Side-chain replacements in a nanobody against a Streptomyces DUF7848 protein

The target is a DUF7848 domain-containing protein from Streptomyces, possibly a single domain of it.

Target sequence: MGPRGGARRATYRFREYTIGLDRRPQAEPHSFTMQCADCGDHSAPHGSGEGGTEWAVAHLKAHPGHLAYREIITRPYRFEPGVWR

Starting nanobody, numbered sequentially along the chain: QVQLVESGGGLVQSGDSLRLSCTASGRTSSIDAMGWYRQAPGKRRELVADITRGGSIDYADSVKGRFTISRDNTKDTVYLQMNSLKPEDTAVYYCNAWIIRPAVHYWGKGTQVTVSS

Predicted structure:
Amino acid sequence: MGPRGGARRATYRFREYTIGLDRRPQAEPHSFTMQCADCGDHSAPHGSGEGGTEWAVAHLKAHPGHLAYREIITRPYRFEPGVWR
Amino acid sequence: QVQLVESGGGLVQSGDSLRLSCTASGRTSSIDAMGWYRQAPGKRRELVADITRGGSIDYADSVKGRFTISRDNTKDTVYLQMNSLKPEDTAVYYCNAWIIRPAVHYWGKGTQVTVSS
Repeated sequence: MGPRGGARRATYRFREYTIGLDRRPQAEPHSFTMQCADCGDHSAPHGSGEGGTEWAVAHLKAHPGHLAYREIITRPYRFEPGVWR
Repeated sequence: QVQLVESGGGLVQSGDSLRLSCTASGRTSSIDAMGWYRQAPGKRRELVADITRGGSIDYADSVKGRFTISRDNTKDTVYLQMNSLKPEDTAVYYCNAWIIRPAVHYWGKGTQVTVSS
């Protein structure tokens, strides 16, 4: 939003930000958790999606009626401050 | 909320063993998984091992066969038995509690493990 001109209008400054993946060493990890939508049981949080599918197969074998699943993915993002305008 | 306190870190020689423990307090009934992450200088924090409420266990490939996660009967304390330690295992080890809803991690302050060659 650029400055607004005119006699009774105010101008203000704002800071640009860019949002992206948090690449700092202290960023929380990416995690992938598979959850049964029928009973709420779930896999451990994995660093990739492959482990959750294996868990879901084993869960289905133990609970044959539990057909529905969801994957919960967390990815850390961070705003990087930029220039003032 | 959840507080986590680790213990058991230290300086050891290559080939030695250590046992880490972590006790959770606060709203522990909401915890869905507990485990261990580690962070070496200049590297990302990475999963080492965790155990879910239902008993599912996951290990990083680099520690399989050497490290064992377990928990006590109350499920508020988890242990990491670290056997055949290598210099590459040197890191700060963090206890972690995972709560799936609203998808949040809680962290301990960390305990240093240093393995000299």

All structures here are computed, and so is every verdict on whether a change helps, harms or preserves binding; nothing is measured.

D32Y in the binder's CDR1 is predicted to weaken binding to the target. Neither the starting design nor this mutant settles into a reliable pose, so contacts cannot explain the difference. The starting design remains the baseline, the best design so far, on which each mutant is built.

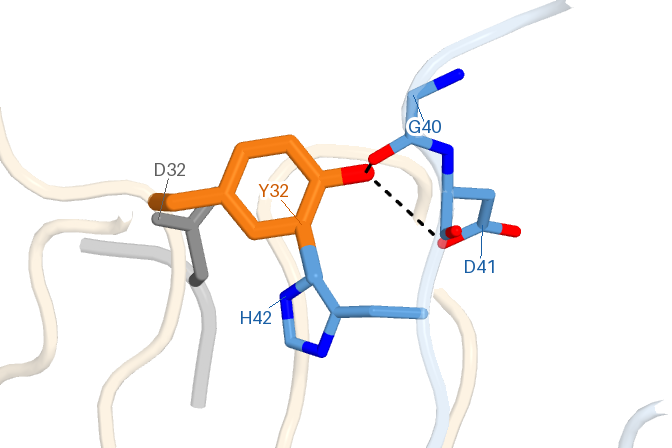
D32Y near target G40, D41 and H42, with the old side chain in gray, the new one in orange and target residues in blue. Each close-up shows one of several predicted models, with close polar atoms joined by dashes; a bond that most other predictions lack is treated as absent in the text.

With D50A introduced in CDR2, the binder's predicted affinity rises sharply. A defined pose now emerges, with the alanine lightly touching target A44 and P45. Burying a charged aspartate against these nonpolar residues would be costly, which probably explains the benefit of a methyl group. This mutant becomes the baseline.

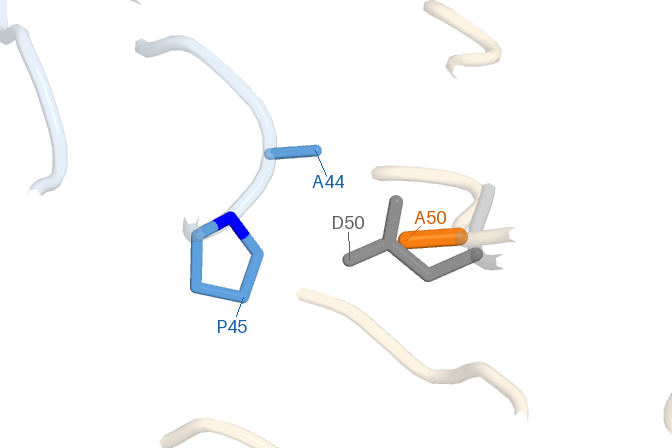
D50A beside target A44 and P45.

It would seem that S56L in CDR2 together with W98H in CDR3 leaves predicted affinity far lower. Binder W98 hydrogen-bonds to target T33 and lies against T33, P45, I72 and T74, whereas the smaller histidine only grazes S31, T33 and P45. The leucine trades serine's faint contact with target W55 for packing against S43 and A44, and binder R101 comes close to the like-charged target R70. Losing the broad indole ring is a plausible cause, though the pair does not isolate it. Both replacements are dropped.

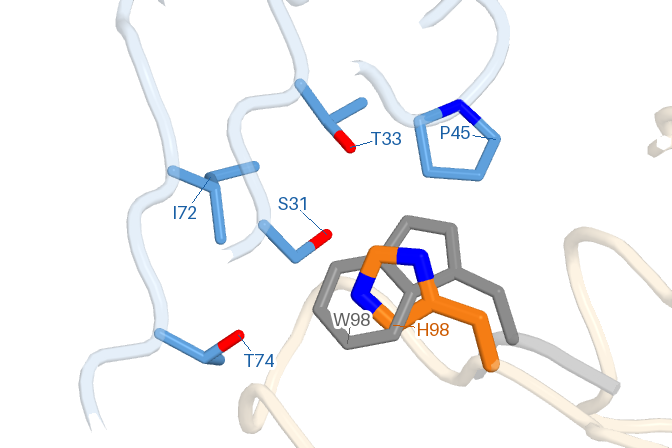
W98H with target S31, T33, P45, I72 and T74.

G54Y in the binder's CDR2 is expected to leave binding about as it is. The glycine has no lasting contact, while the tyrosine rests against target G40, D41 and H42, and binder S56 gains a hydrogen bond to target W55. The extra contact brings no clear advantage, so the baseline stays.

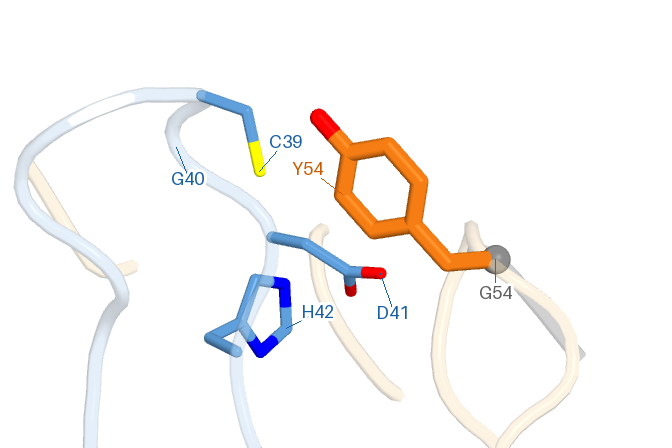
G54Y alongside target C39, G40, D41 and H42.

With A50P introduced, modelled affinity holds steady. Proline sits more snugly than alanine against target A44 and P45. Both residues are compact and uncharged, which fits the idea that removing the aspartate is what matters here. Alanine is retained.

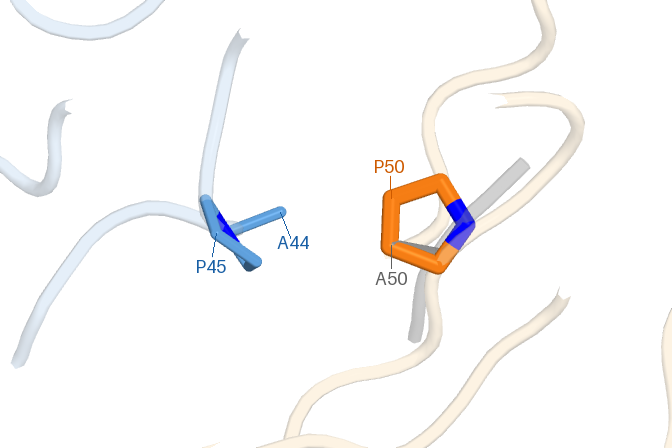
A50P beside target A44 and P45.

D32N combined with I100V in CDR3 appears to leave predicted affinity much lower. In the baseline, binder D32 brushes target H42 and binder I100 nestles against target H42 and I72, but the mutant has no dependable pose. Valine is a carbon shorter and may fill that space less well, although either replacement could contribute. Neither is kept.

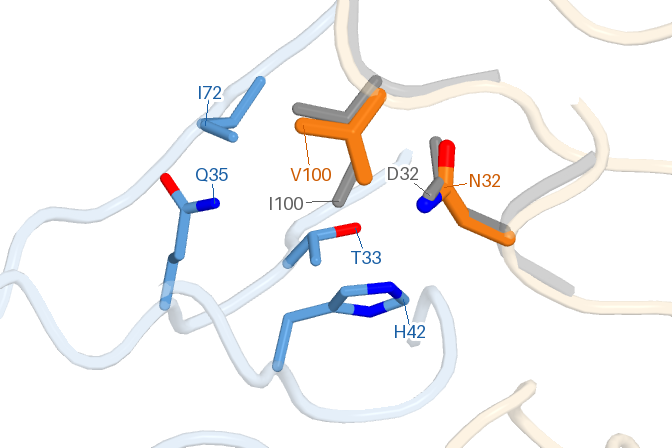
I100V and D32N with target T33, Q35, H42 and I72.

T52S in CDR2 plus I100L is predicted to weaken binding. Binder T52 contacts target H42 and A44, and serine, lacking the methyl group, keeps only A44. Leucine preserves the isoleucine's contacts and adds target T33, but binder W98 loses both its hydrogen bond and its packing with that residue. Binder L47 gains contact with target H46, while binder R45 leaves target P29. The differently branched leucine may be crowding the tryptophan, or the lost methyl may matter. The baseline is unchanged.

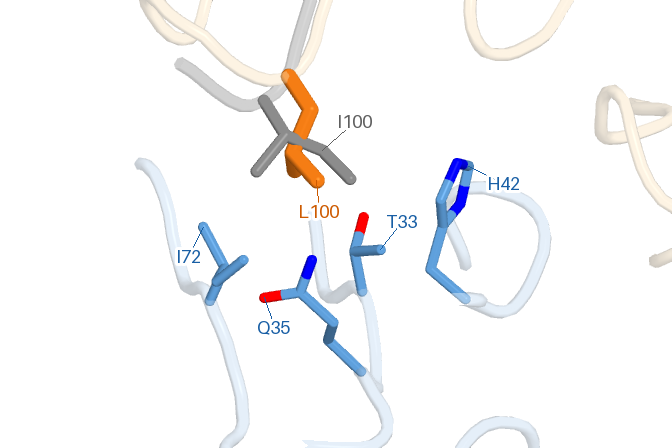
I100L with target T33, Q35, H42 and I72.

With D32N introduced alone, computed affinity stays about level. The asparagine makes fuller contact with target H42 than the aspartate does, and binder S56 hydrogen-bonds to target W55. The negative charge seems dispensable, which casts suspicion on I100V, alone or in combination, in the earlier pair. D32N is not carried forward.

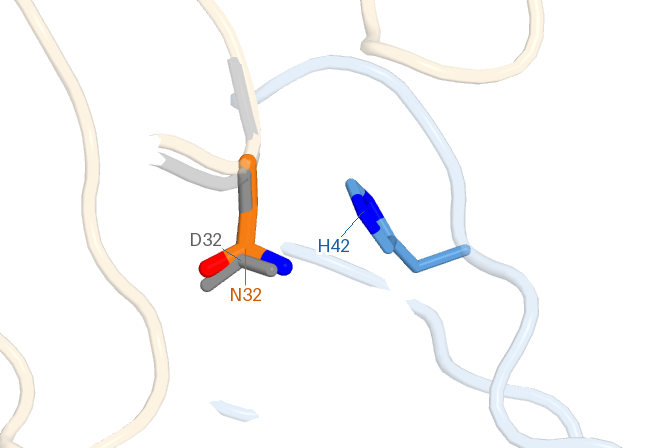
D32N next to target H42.

It would seem that T52I with I100L leaves predicted affinity far lower. Both original residues lean on target H42, and with both replaced the model cannot place the binder reliably. Isoleucine at 52 adds bulk and removes a hydroxyl, but both weakened mutants at this position also carry I100L, so the blame cannot be divided. The pair is discarded.

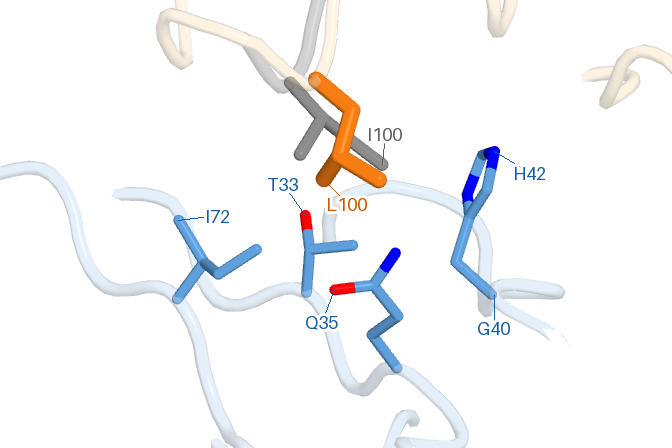
I100L with target T33, Q35, G40, H42 and I72.

A33L in CDR1 together with D58E in CDR2 is expected to weaken binding. Binder A33 only skims target P45, whereas leucine presses against target H42 and A44. The glutamate keeps the aspartate's hydrogen bond to target H46, adds one to the backbone of A44 and reaches S43 and W55. However, the pose shifts. CDR2 gains hydrogen bonds to target D41 and W55, while the binder's framework residues Y37 and R45 lose target P29, and its Q39 loses the backbone of target P25. The local gains may come at the expense of the framework's grip, and the baseline stands.

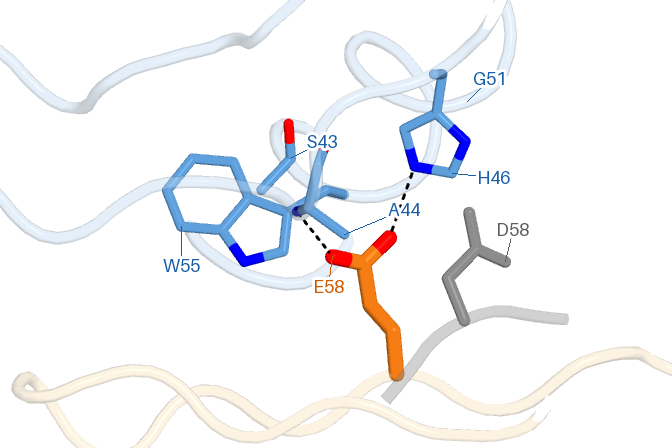
D58E with target S43, A44, H46, G51 and W55.

With D32Y introduced into the D50A baseline, predicted affinity falls steeply. The aspartate's light contact with target H42 gives way to a complex with no reliable pose. Since asparagine is tolerated here, the tyrosine's bulk is a likelier problem than the loss of charge. D32 stays.

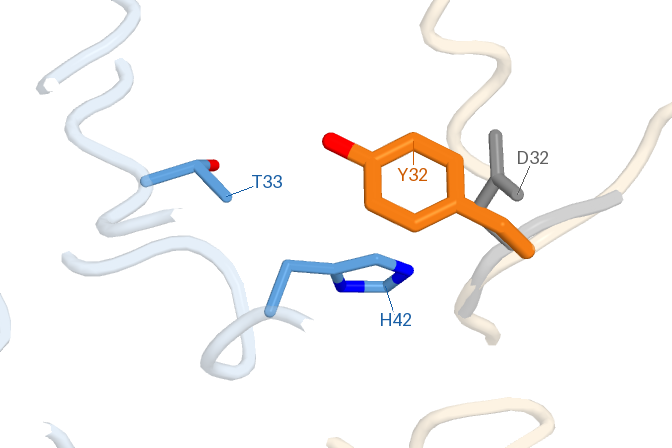
D32Y near target T33 and H42.

G54Y paired with S56N appears to leave predicted affinity higher. The tyrosine again covers target G40, D41 and H42. Where serine just reaches target W55, asparagine rests against it and hydrogen-bonds to target D41 and the backbone of H42, although binder W107 loses its packing with target E28. An amide can both donate and accept hydrogen bonds, which suits this polar loop. G54Y alone makes little difference, so the gain probably comes from the asparagine or from the two together. Both enter the baseline.

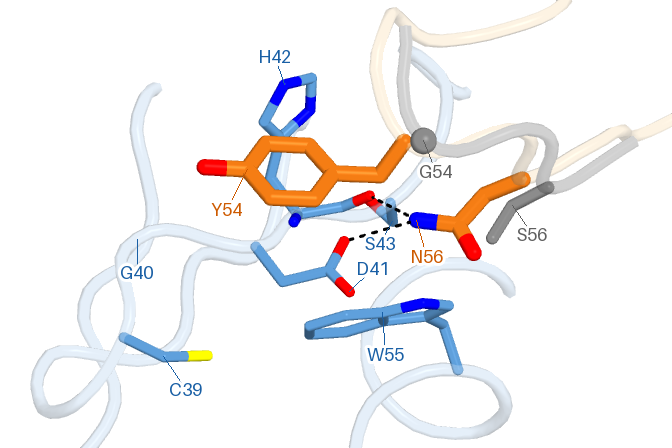
S56N and G54Y with target C39, G40, D41, H42, S43 and W55.

W98Q in the binder is predicted to weaken binding greatly. Glutamine keeps only target P45, giving up the tryptophan's contacts with T33, I72 and T74. Binder H105 also loses target S31, binder R45 loses target P29, and binder R101 moves against the like-charged target R70. This single replacement suggests that the large ring holds CDR3 in place, in agreement with the histidine mutant. Tryptophan is retained.

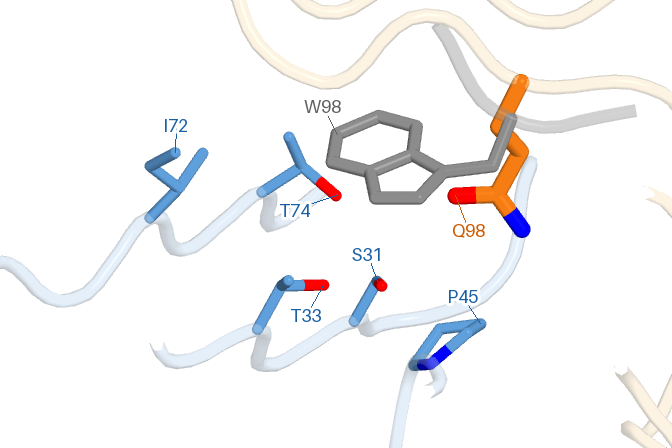
W98Q with target S31, T33, P45, I72 and T74.

With D32N introduced into the baseline carrying Y54 and N56, modelled affinity holds steady. Asparagine turns a faint contact with target H42 into packing and a hydrogen bond, and binder W107 regains its packing with target E28. These additions yield no clear benefit, and the replacement is set aside.

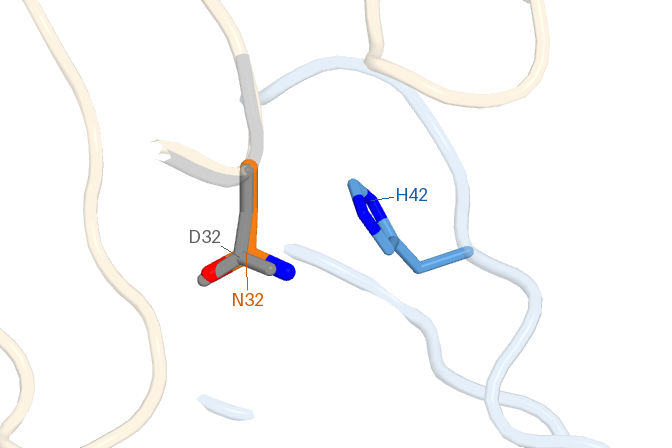
D32N next to target H42.

It would seem that Y54R with I100V leaves predicted affinity lower. Arginine forms a salt bridge with target D41 but gives up the tyrosine's contacts with G40 and H42. Valine still touches target H42 and I72, while binder W107 loses a hydrogen bond to target E28. An exposed salt bridge may be poor compensation for a ring, or the shorter valine may fit more loosely. Neither replacement is adopted.

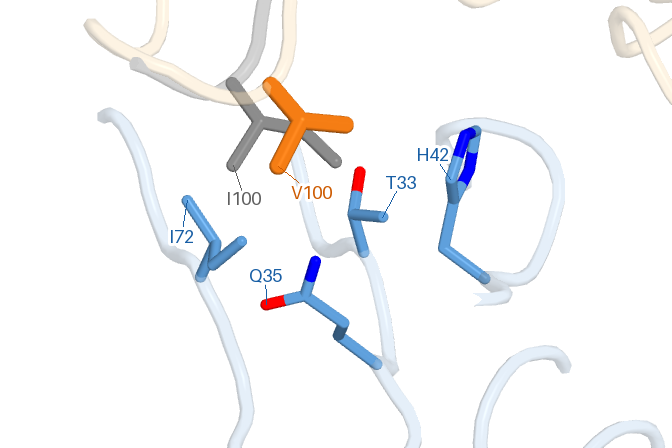
I100V with target T33, Q35, H42 and I72.

D58A in the binder is predicted to strengthen binding. The aspartate lies against target H46 and hydrogen-bonds to it, while alanine makes only glancing contact with target A44 and H46. The contacts alone do not explain the gain. Perhaps stripping water from the carboxylate costs more than its hydrogen bond returns. This mutant becomes the baseline.

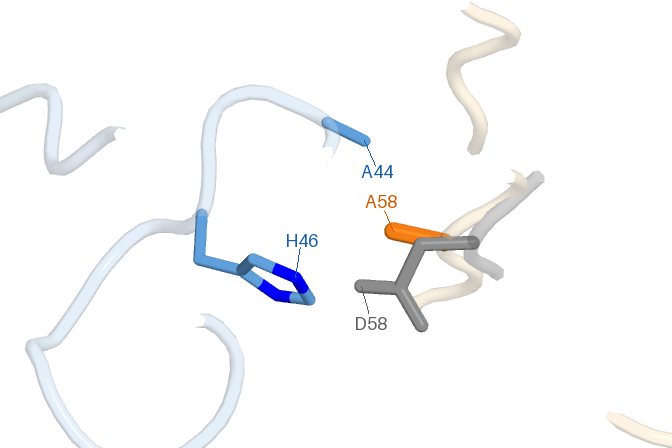
D58A beside target A44 and H46.

With A33K introduced, computed affinity drops sharply. Alanine sits at the edge of target P45, and with lysine there the binder has no dependable pose. A long, charged side chain probably cannot be accommodated so close to this nonpolar patch. Alanine stays.

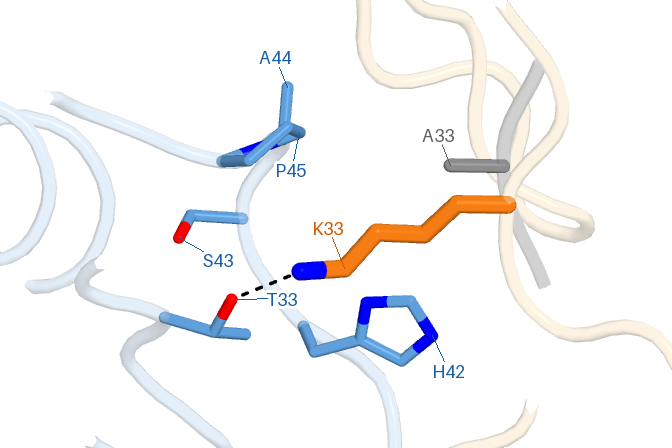
A33K with target T33, H42, S43, A44 and P45.

The best design overall carries D50A, G54Y, S56N and D58A. It has a confidently modelled interface and is predicted to bind far better than the starting nanobody.

Its sequence is: QVQLVESGGGLVQSGDSLRLSCTASGRTSSIDAMGWYRQAPGKRRELVAAITRYGNIAYADSVKGRFTISRDNTKDTVYLQMNSLKPEDTAVYYCNAWIIRPAVHYWGKGTQVTVSS

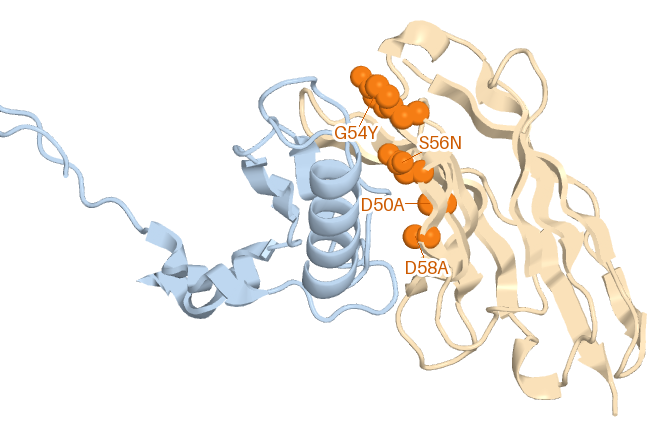
The whole final complex, with the target in pale blue, the binder in pale orange and the side chains that differ from the start as orange spheres.

For this target, the predictions favor a binder with tryptophan at 98, spanning target T33, P45, I72 and T74, and a compact, uncharged residue at 50, alanine or proline, facing target A44 and P45. Along the target loop from G40 to H42, they favor binder Y54 paired with the hydrogen-bonding amide of N56, and at binder position 58 they prefer alanine to aspartate. Binder T52 and I100, which both contact target H42, are best retained, though their replacements are only assessed in pairs. The rest of the modelled interface comes from binder H105 at target S31 and from the framework: binder Y37, R45 and W107 meet target P29, while binder Q39 and R44 hydrogen-bond to the target backbone at P25 and at D22 and E28, respectively.

The predictions argue against aspartate at binder position 50, a smaller polar residue at 98, a bulky ring at 32 and a long side chain at 33, particularly a charged one. They also give little reason to add contacts for their own sake, especially when doing so pulls the framework away from the target.